An antibody Fv and its variants against a phage tail assembly chaperone

The starting design is an antibody Fv that sits against a phage tail assembly chaperone, using both chains to cover a patch of helix, strand and loop. All structures and changes in binding described here are computed predictions rather than experimental observations.

Target: MKDLLNTSAALDDLLMDEDVLTNGRWIRPDPDRDLRILTKPLGDDYTDMQARLQRKAAQGFGGDTSRLPAAQKRQINAKCLIKHALVNVENCVIGGQELDFDAFCALIQEPRGQKLLGLAFIAANMATDADADELKEAEGN

Starting design: VH: QVQLVQSGAEVKKPGASVKVSCKAFGYTFTYFRIHWVRQAPGQGLEWVGWITPESGNTNYAQKFQGRVTMTRDTSISTAYMELSRLRSDDTAVYYCARFGGLETNFYIWGQGTMVTVSS VL: DIQMTQSPSSVSASVGDRVTIACRASESIGKFLNWYQQRPGKAPQLLIYAASKLQSGVPSRFSGSGSGTDFTLTINSLQPEDFATYYCQQSLSTRKTFGGGTKLEIK

Predicted starting complex, target first:
């Protein structure tokens, strides 16, 4: 089957891997750091939960989510990411301790963990766009 | 149904080595660390170390550094702990465990393997 | 490594009693503290995680409290099946450490 459709115009690289959608993949979001995050791609579950939580939070603004404070939007996004994308973490060393996954998830919800939350979102976006070569680079580095 | 199943009991003499196996069922073996914890008769729980099955990277408690080796075979979803230069105070039940995740269903212990070291 | 100190090492109590077990960490671990119950000859079983959250199927007579360095497990109205050994464990770090255990014996 694969040999029959080997053309330069093939669109196979535009299809998402079903195993990655279900189980996620290990991502190294910063090539200069050892941090690795096991994450699923951001999907409809994430988007639906985000919209629902933002609408609830915006009740005092007539449902206008554009008026939510930035910190509140960040908190909602962290909760959605943890619920629907993040699965595990490795090499997250803070204060001489490698953090367990639950501690990592708590930290990225705190104001001081904003940069780590940013790396978690980078990882989830990379899981959406990654192919076999990107996975090899994440595993190797 | 997630479970960890360990090899059977072992009787060893001082100076020998023992290798305990831990086979995982019901989840993606390469995604989660396997920890080893031991318990001497009448004593408390003592963490031995962990292995990352995907990479083979390990982390050992200082007490066991130089005597313990943790390995795995990802093709059969099995982790191993080998302890060398056995002493009588290594007599214990050795557990493998998967700790972690926000959900408590990720906290799974094997049934334990009794290792007896005696002359 | 984060060291866990558990007290008392043993408790004698009667059915219906209230028992409190303490656990102290050598440095702050936030709320990342688990409690296990272990019956003789069995693997430990998770009772409480995140300091105060009950594992599914654990009776409400068990409760946990604390954060930072000082934690407490409380068992209200002891039942015959509660006579076991209890361990605390920090879950902040991947390098797990356990308290020394508290053996709860029937009086």
């Amino acid at each position: 089957m694969k040999d029959l459709l080997n053309t330069s115009a093939a669109l196979d690289d535009l299809l998402m891997d079903e195993d990655v959608l279900t189980n996620g993949r290990w991502i190294r979001p910063d090539p200069d750091r050892d941090l690795r995050i096991l994450t699923k791609p951001l999907g409809d579950d994430y988007t639906d939960m985000q919209a629902r939580l933002q609408r609830k939070a915006a009740q005092g603004f007539g449902g206008d989510t554009s008026r939510l404070p930035a910190a509140q939007k960040r908190q909602i996004n962290a909760k959605c990411l943890i619920k629907h994308a993040l699965v595990n973490v490795e090499n997250c060393v803070i204060g001489g301790q490698e953090l367990d996954f639950d501690a990592f998830c708590a930290l990225i919800q705190e104001p001081r963990g904003q940069k780590l939350l940013g790396l978690a979102f980078i990882a989830a976006n990379m899981a959406t766009d990654a192919d076999a070569d990107e996975l090899k680079e994440a595993e190797g580095n | 149904q997630v479970q960890l199943v360990q090899s059977g009991a072992e009787v060893k003499k001082p100076g020998a080595s023992v290798k305990v196996s831990c086979k995982a069922f019901g989840y993606t073996f390469t995604y989660f660390r396997i920890h080893w914890v031991r318990q001497a008769p009448g004593q408390g729980l003592e963490w031995v170390g962990w292995i990352t099955p995907e990479s083979g990277n390990t982390n050992y408690a200082q007490k066991f550094q130089g005597r313990v080796t943790m390995t795995r075979d990802t093709s059969i979803s099995t982790a191993y702990m080998e302890l060398s230069r056995l002493r009588s105070d290594d007599t214990a039940v050795y557990y493998c465990a998967r700790f972690g995740g926000l959900e408590t269903n990720f906290y799974i212990w094997g049934q334990g393997t009794m290792v007896t070291v005696s002359s | 490594d984060i060291q866990m100190t558990q007290s008392p090492s043993s408790v004698s109590a009667s059915v219906g009693d209230r028992v409190t077990i303490a656990c102290r960490a050598s440095e702050s671990i936030g709320k990342f503290l688990n409690w296990y119950q272990q019956r003789p000859g069995k693997a430990p079983q998770l009772l409480i995680y995140a300091a105060s959250k009950l594992q599914s199927g654990v009776p409400s007579r068990f409760s946990g409290s604390g954060s930072g360095t000082d934690f407490t497990l409380t068992i209200n109205s002891l039942q015959p099946e509660d006579f076991a050994t209890y361990y605390c464990q920090q879950s902040l770090s991947t390098r797990k450490t356990f308290g020394g255990g508290t053996k709860l014996e029937i009086k």

Residues are numbered sequentially along each chain. Heavy-chain Y31, F32, R33 and E54 meet a surface that includes target N23, R36, V87 and E98, while heavy-chain L102 rests against target I82 and D102. Light-chain CDR-L3 runs alongside the target loop from Q97 to D100, and light-chain F32 lies on the helix that follows. Each step mutates the parent sequence, meaning the best design so far.

The first step is heavy-chain G101→Y in CDR-H3, where the glycine only grazes target F101 and D102. The variant scores far below the parent sequence. It has no reliable pose, but a plausible reading is that there is too little room for a ring, or that the loop needs glycine's flexibility.

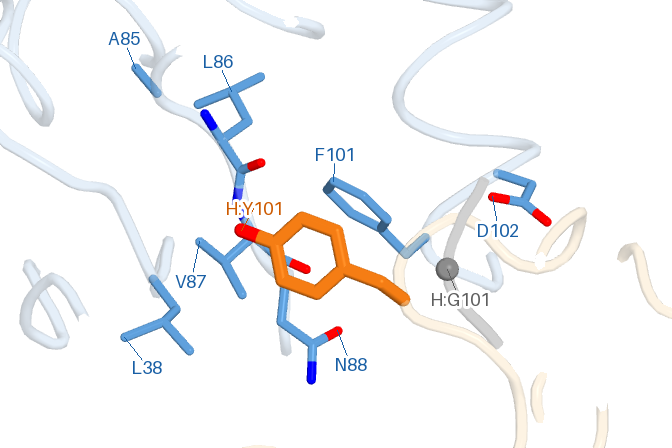
Heavy-chain G101→Y is overlaid on the parent pose near target V87, F101 and D102, with the old residue gray, the new one orange and the target blue. Dashes in these pictures mark polar contacts in a single prediction; the text follows the consensus of the predictions, so the two can differ.

Light-chain T94→K replaces a threonine that lies against target E98 and hydrogen-bonds to it through both backbone and side chain. The predicted effect is negative. The lysine cannot be placed with confidence, though the result suggests that a short hydrogen-bonding group suits this glutamate better than a long, oppositely charged one.

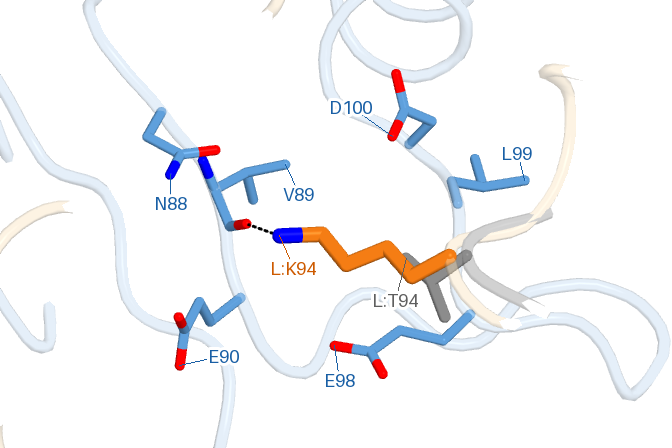
Light-chain T94→K is shown with target E90, E98 and D100.

Heavy-chain R33→L changes a CDR-H1 arginine that forms a salt bridge with target E98. This variant is predicted to bind much more weakly. Its pose is uncertain, but leucine offers neither charge nor hydrogen bonds, which probably leaves the acid without a needed partner.

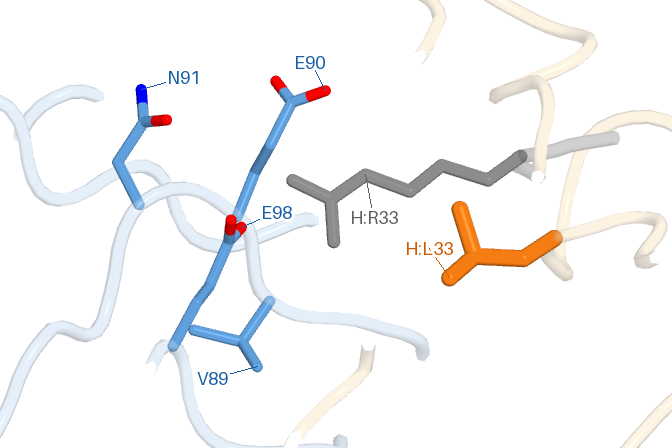
Heavy-chain R33→L is shown with target E90, N91 and E98.

In CDR-H2, heavy-chain E54→Y replaces a glutamate that pairs with target R36 and also lies near the like charge of target E139. The modelled interface improves, and the mutation is carried forward. The tyrosine rests against target W26, R36 and L135. Broader packing and relief of repulsion seem to outweigh the lost salt bridge.

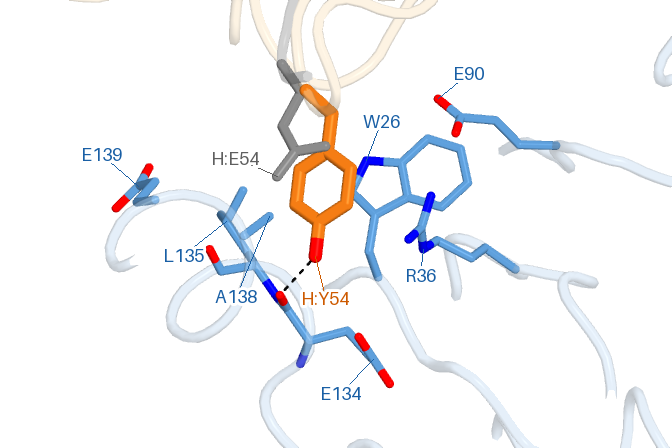
Heavy-chain E54→Y is shown with target W26, R36, L135 and E139.

Light-chain F32→M alters the CDR-L1 ring that covers target D102, A103 and A106. The mutation is predicted to be very harmful. No dependable pose emerges; a flat, rigid ring may cover the small alanines of this helix better than a flexible chain can.

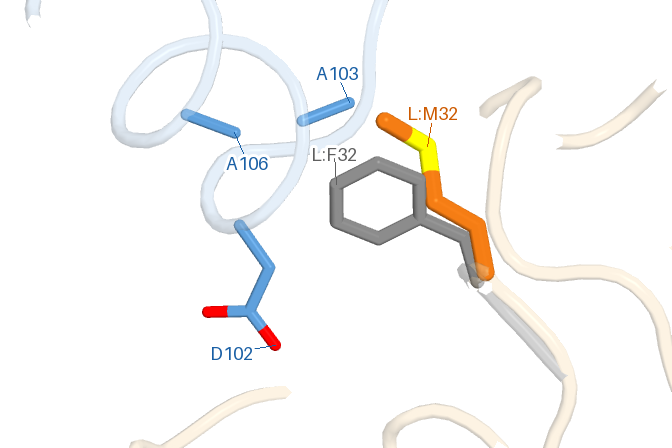
Light-chain F32→M is overlaid on the parent pose beside target D102, A103 and A106.

Heavy-chain G101→Y is next made in the parent sequence carrying heavy-chain Y54, where the glycine just brushes target D102. It again scores far below, with no trustworthy pose. The change in CDR-H2 apparently does nothing to accommodate a ring in CDR-H3.

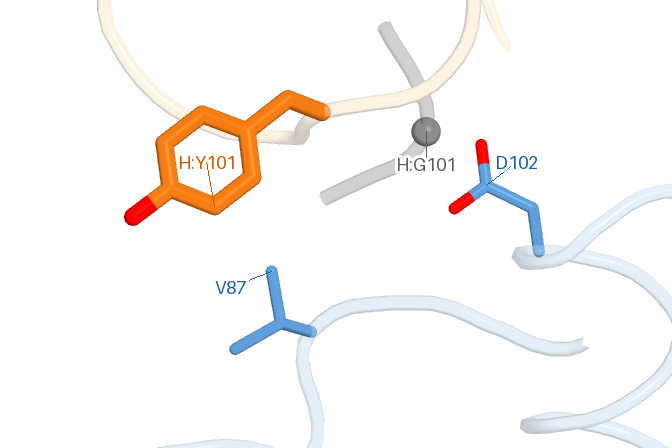
Heavy-chain G101→Y is overlaid on the parent pose beside target V87 and D102.

Heavy-chain Y31→N shortens a CDR-H1 residue that contacts target N23, W26 and L38, hydrogen-bonds to the backbone of target G24, and bonds through its own backbone to target N88. The variant is predicted to bind more tightly and becomes the parent sequence. The asparagine keeps the L38 and N88 contacts and hydrogen-bonds to the backbone of target N23. Elsewhere, heavy-chain T28 gains a hydrogen bond to N23, while target D100 gains a salt bridge with heavy-chain R33 and contact with light-chain T94. The smaller polar residue may let the loop settle more favorably.

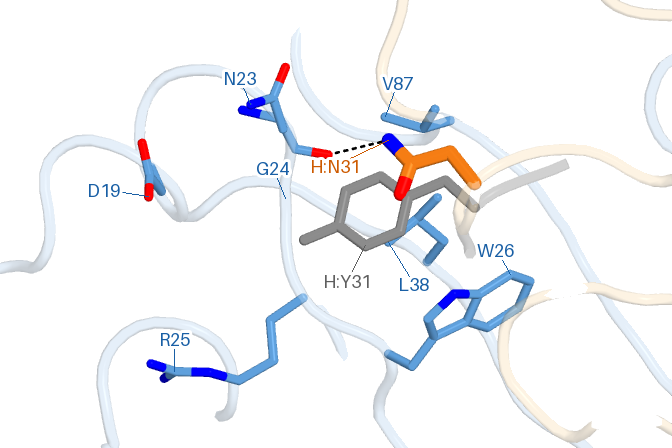
Heavy-chain Y31→N is shown with target N23, G24, W26 and L38.

Light-chain L92→D changes a leucine that sits against target L99 and shares a backbone hydrogen bond with target D100. The modelled interface deteriorates sharply. The new arrangement is uncertain, but the likely cost is a lost hydrophobic contact together with a negative charge beside an already acidic loop.

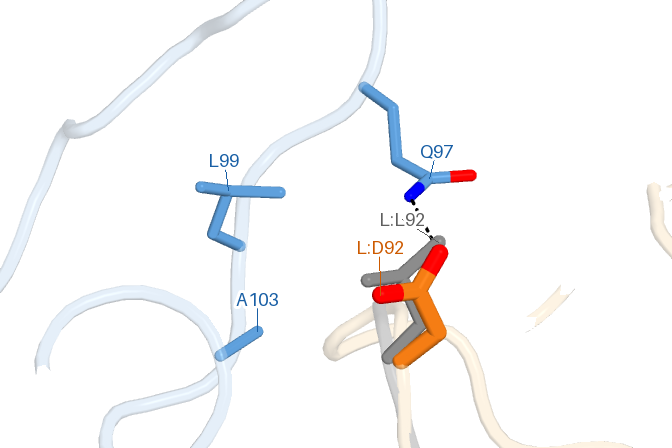
Light-chain L92→D is shown with target Q97, L99 and A103.

Heavy-chain Y54→D replaces the tyrosine, which in the current parent sequence leans on target W26. The predicted effect is negative. The aspartate still touches W26 and forms a salt bridge with target R36, and heavy-chain T52 gains a hydrogen bond to target E90. However, target D100 loses its contacts with heavy-chain R33 and light-chain T94. As with glutamate, pairing with R36 seems worth less than a larger uncharged side chain.

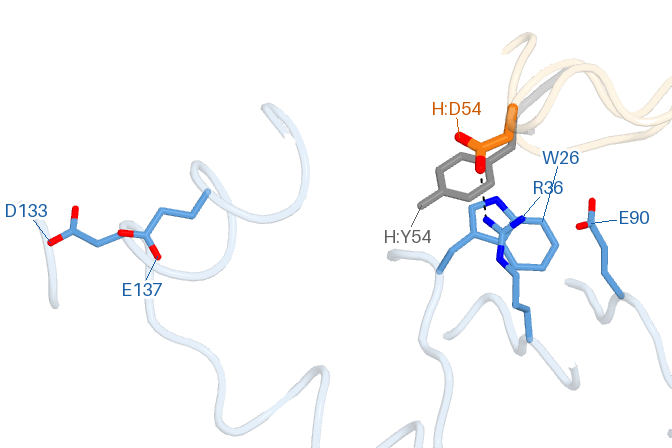
Heavy-chain Y54→D is shown with target W26, R36 and E90.

Heavy-chain N31→I exchanges the asparagine, which hydrogen-bonds to the backbone of target N23 and touches target L38, for a nonpolar residue of similar size. Binding is predicted to be much weaker. The isoleucine contacts target N23, L38 and V87 and keeps the backbone bond to target N88, but its side chain cannot hydrogen-bond. Heavy-chain F32, R33 and T52 also lose contact with target V87, D100 and E90, respectively. Small size alone appears insufficient here, and polarity and shape probably matter too.

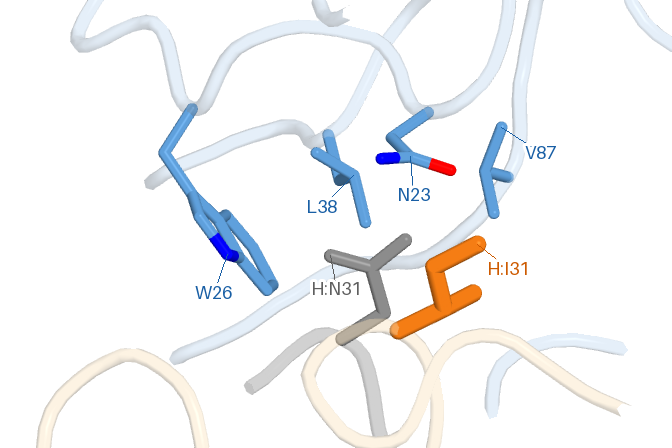
Heavy-chain N31→I is shown with target N23, W26, L38 and V87.

Heavy-chain G101→M adds a flexible side chain where the glycine now has only marginal contact with target F101. The variant scores below the parent sequence. The methionine scarcely reaches target D102, and although heavy-chain T28 gains packing against target N23, target D100 loses heavy-chain R33 and light-chain T94. Together with the tyrosine results, this suggests that bulk here disturbs the fit while adding little.

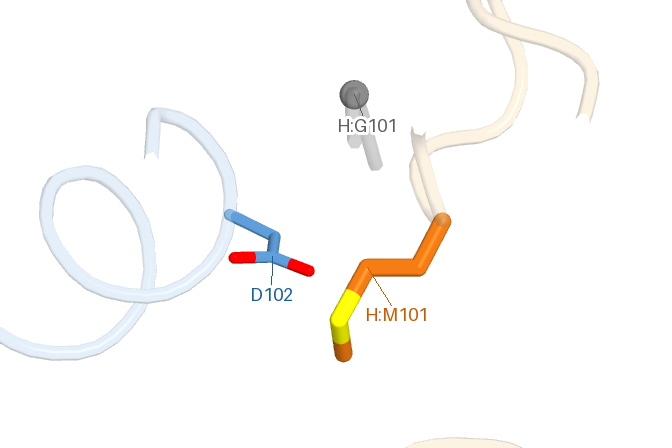
Heavy-chain G101→M is shown beside target D102, with the parent overlaid on the variant's pose.

Heavy-chain R33→Y replaces the arginine, now salt-bridged to target E98 and D100. The mutation is predicted to be harmful. The tyrosine lies against target E90 and hydrogen-bonds to E98. Heavy-chain W50 and L102 gain contacts with target E98 and D102, respectively, while light-chain T94 loses its contact with D100. Since leucine also scores below arginine, positive charge is probably what this acidic patch favors.

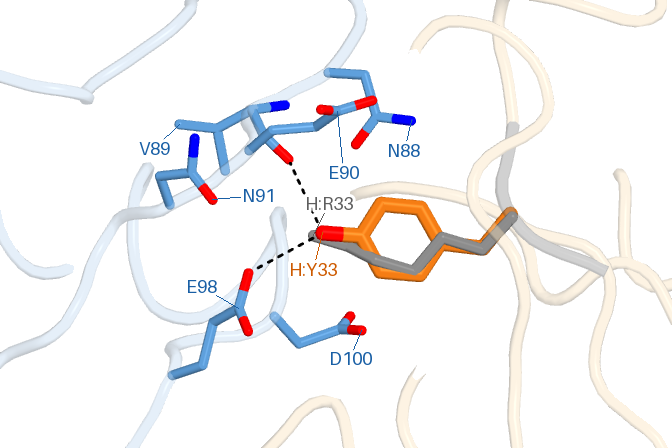
Heavy-chain R33→Y is shown with target E90, E98 and D100.

Heavy-chain F32→L alters the ring that rests on target V87, a strand residue. The modelled interface deteriorates. The leucine only skims target V87 and N88. Heavy-chain T28 and T52 gain contacts with target N23 and E90, but target D100 again loses heavy-chain R33 and light-chain T94. Leucine seems too short to fill the ring's place.

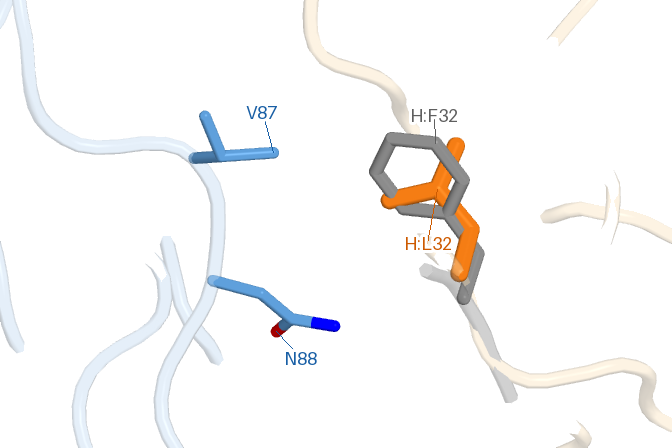
Heavy-chain F32→L is shown with target V87 and N88.

Heavy-chain T52→S removes a methyl group from a CDR-H2 residue lying against target E90. The predicted effect is positive, and the variant becomes the parent sequence. The serine hydrogen-bonds to E90, which also gains packing from heavy-chain R33, although that arginine gives up target D100. Heavy-chain T28 settles against target N23, and the backbone of heavy-chain T30 bonds to target W26. Losing the methyl may let the hydroxyl and the neighboring loop approach more comfortably.

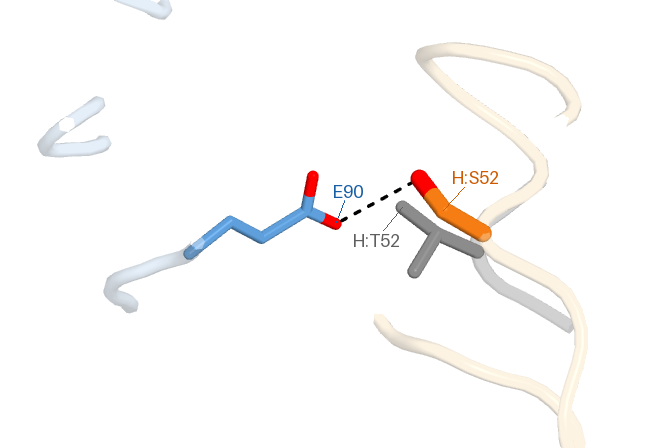
Heavy-chain T52→S is shown with target E90.

Heavy-chain Y54→I puts a branched aliphatic residue where the tyrosine contacts target W26, R36 and L135. The mutation is predicted to be harmless but no clear help, so the tyrosine stays. The isoleucine touches target W26 and E139, suggesting that uncharged bulk against W26 matters more than aromaticity.

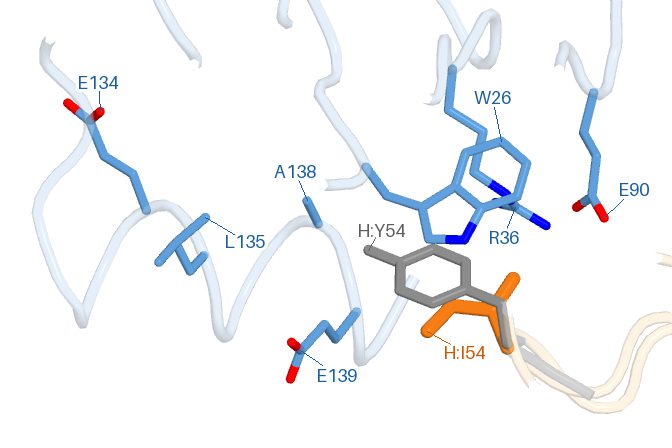
Heavy-chain Y54→I is shown with target W26, R36, L135 and E139.

The best design of the series carries heavy-chain Y31→N, T52→S and E54→Y, with the light chain unchanged. It scores far above the starting design, and its interface is modelled with confidence.

Final design: VH: QVQLVQSGAEVKKPGASVKVSCKAFGYTFTNFRIHWVRQAPGQGLEWVGWISPYSGNTNYAQKFQGRVTMTRDTSISTAYMELSRLRSDDTAVYYCARFGGLETNFYIWGQGTMVTVSS VL: DIQMTQSPSSVSASVGDRVTIACRASESIGKFLNWYQQRPGKAPQLLIYAASKLQSGVPSRFSGSGSGTDFTLTINSLQPEDFATYYCQQSLSTRKTFGGGTKLEIK

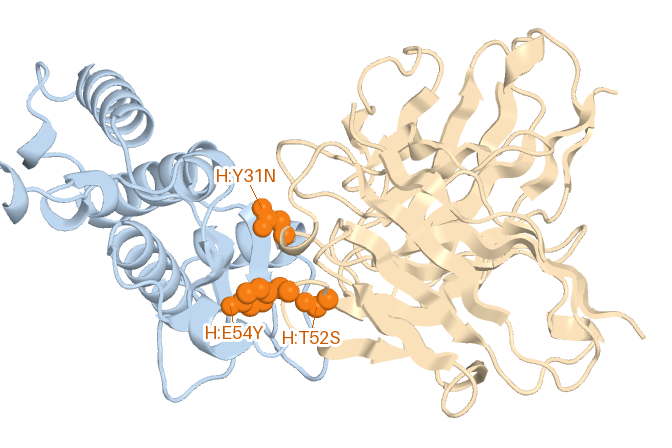
The final complex is shown with the target pale blue, the binder pale orange and the side chains that differ from the start as orange spheres.

Against this target, the predictions favor polar partners for the acidic patch of E90, E98 and D100: arginine at heavy-chain 33, serine at heavy-chain 52 and threonine at light-chain 94. Light-chain K96 also pairs with target D100, though no step tests it. Around this patch, they favor a compact hydrogen-bonding asparagine at heavy-chain 31, tyrosine or isoleucine at heavy-chain 54 against target W26, phenylalanine at position 32 of both chains, and leucine at light-chain 92 against target L99.

They disfavor bulk in place of heavy-chain G101, acids at heavy-chain 54 or light-chain 92, isoleucine at heavy-chain 31, and loss of either position-32 ring or the charge at heavy-chain 33. Lysine at light-chain 94 is also disfavored, so even on this acidic surface, an opposite charge is expected to help only where the side chain fits.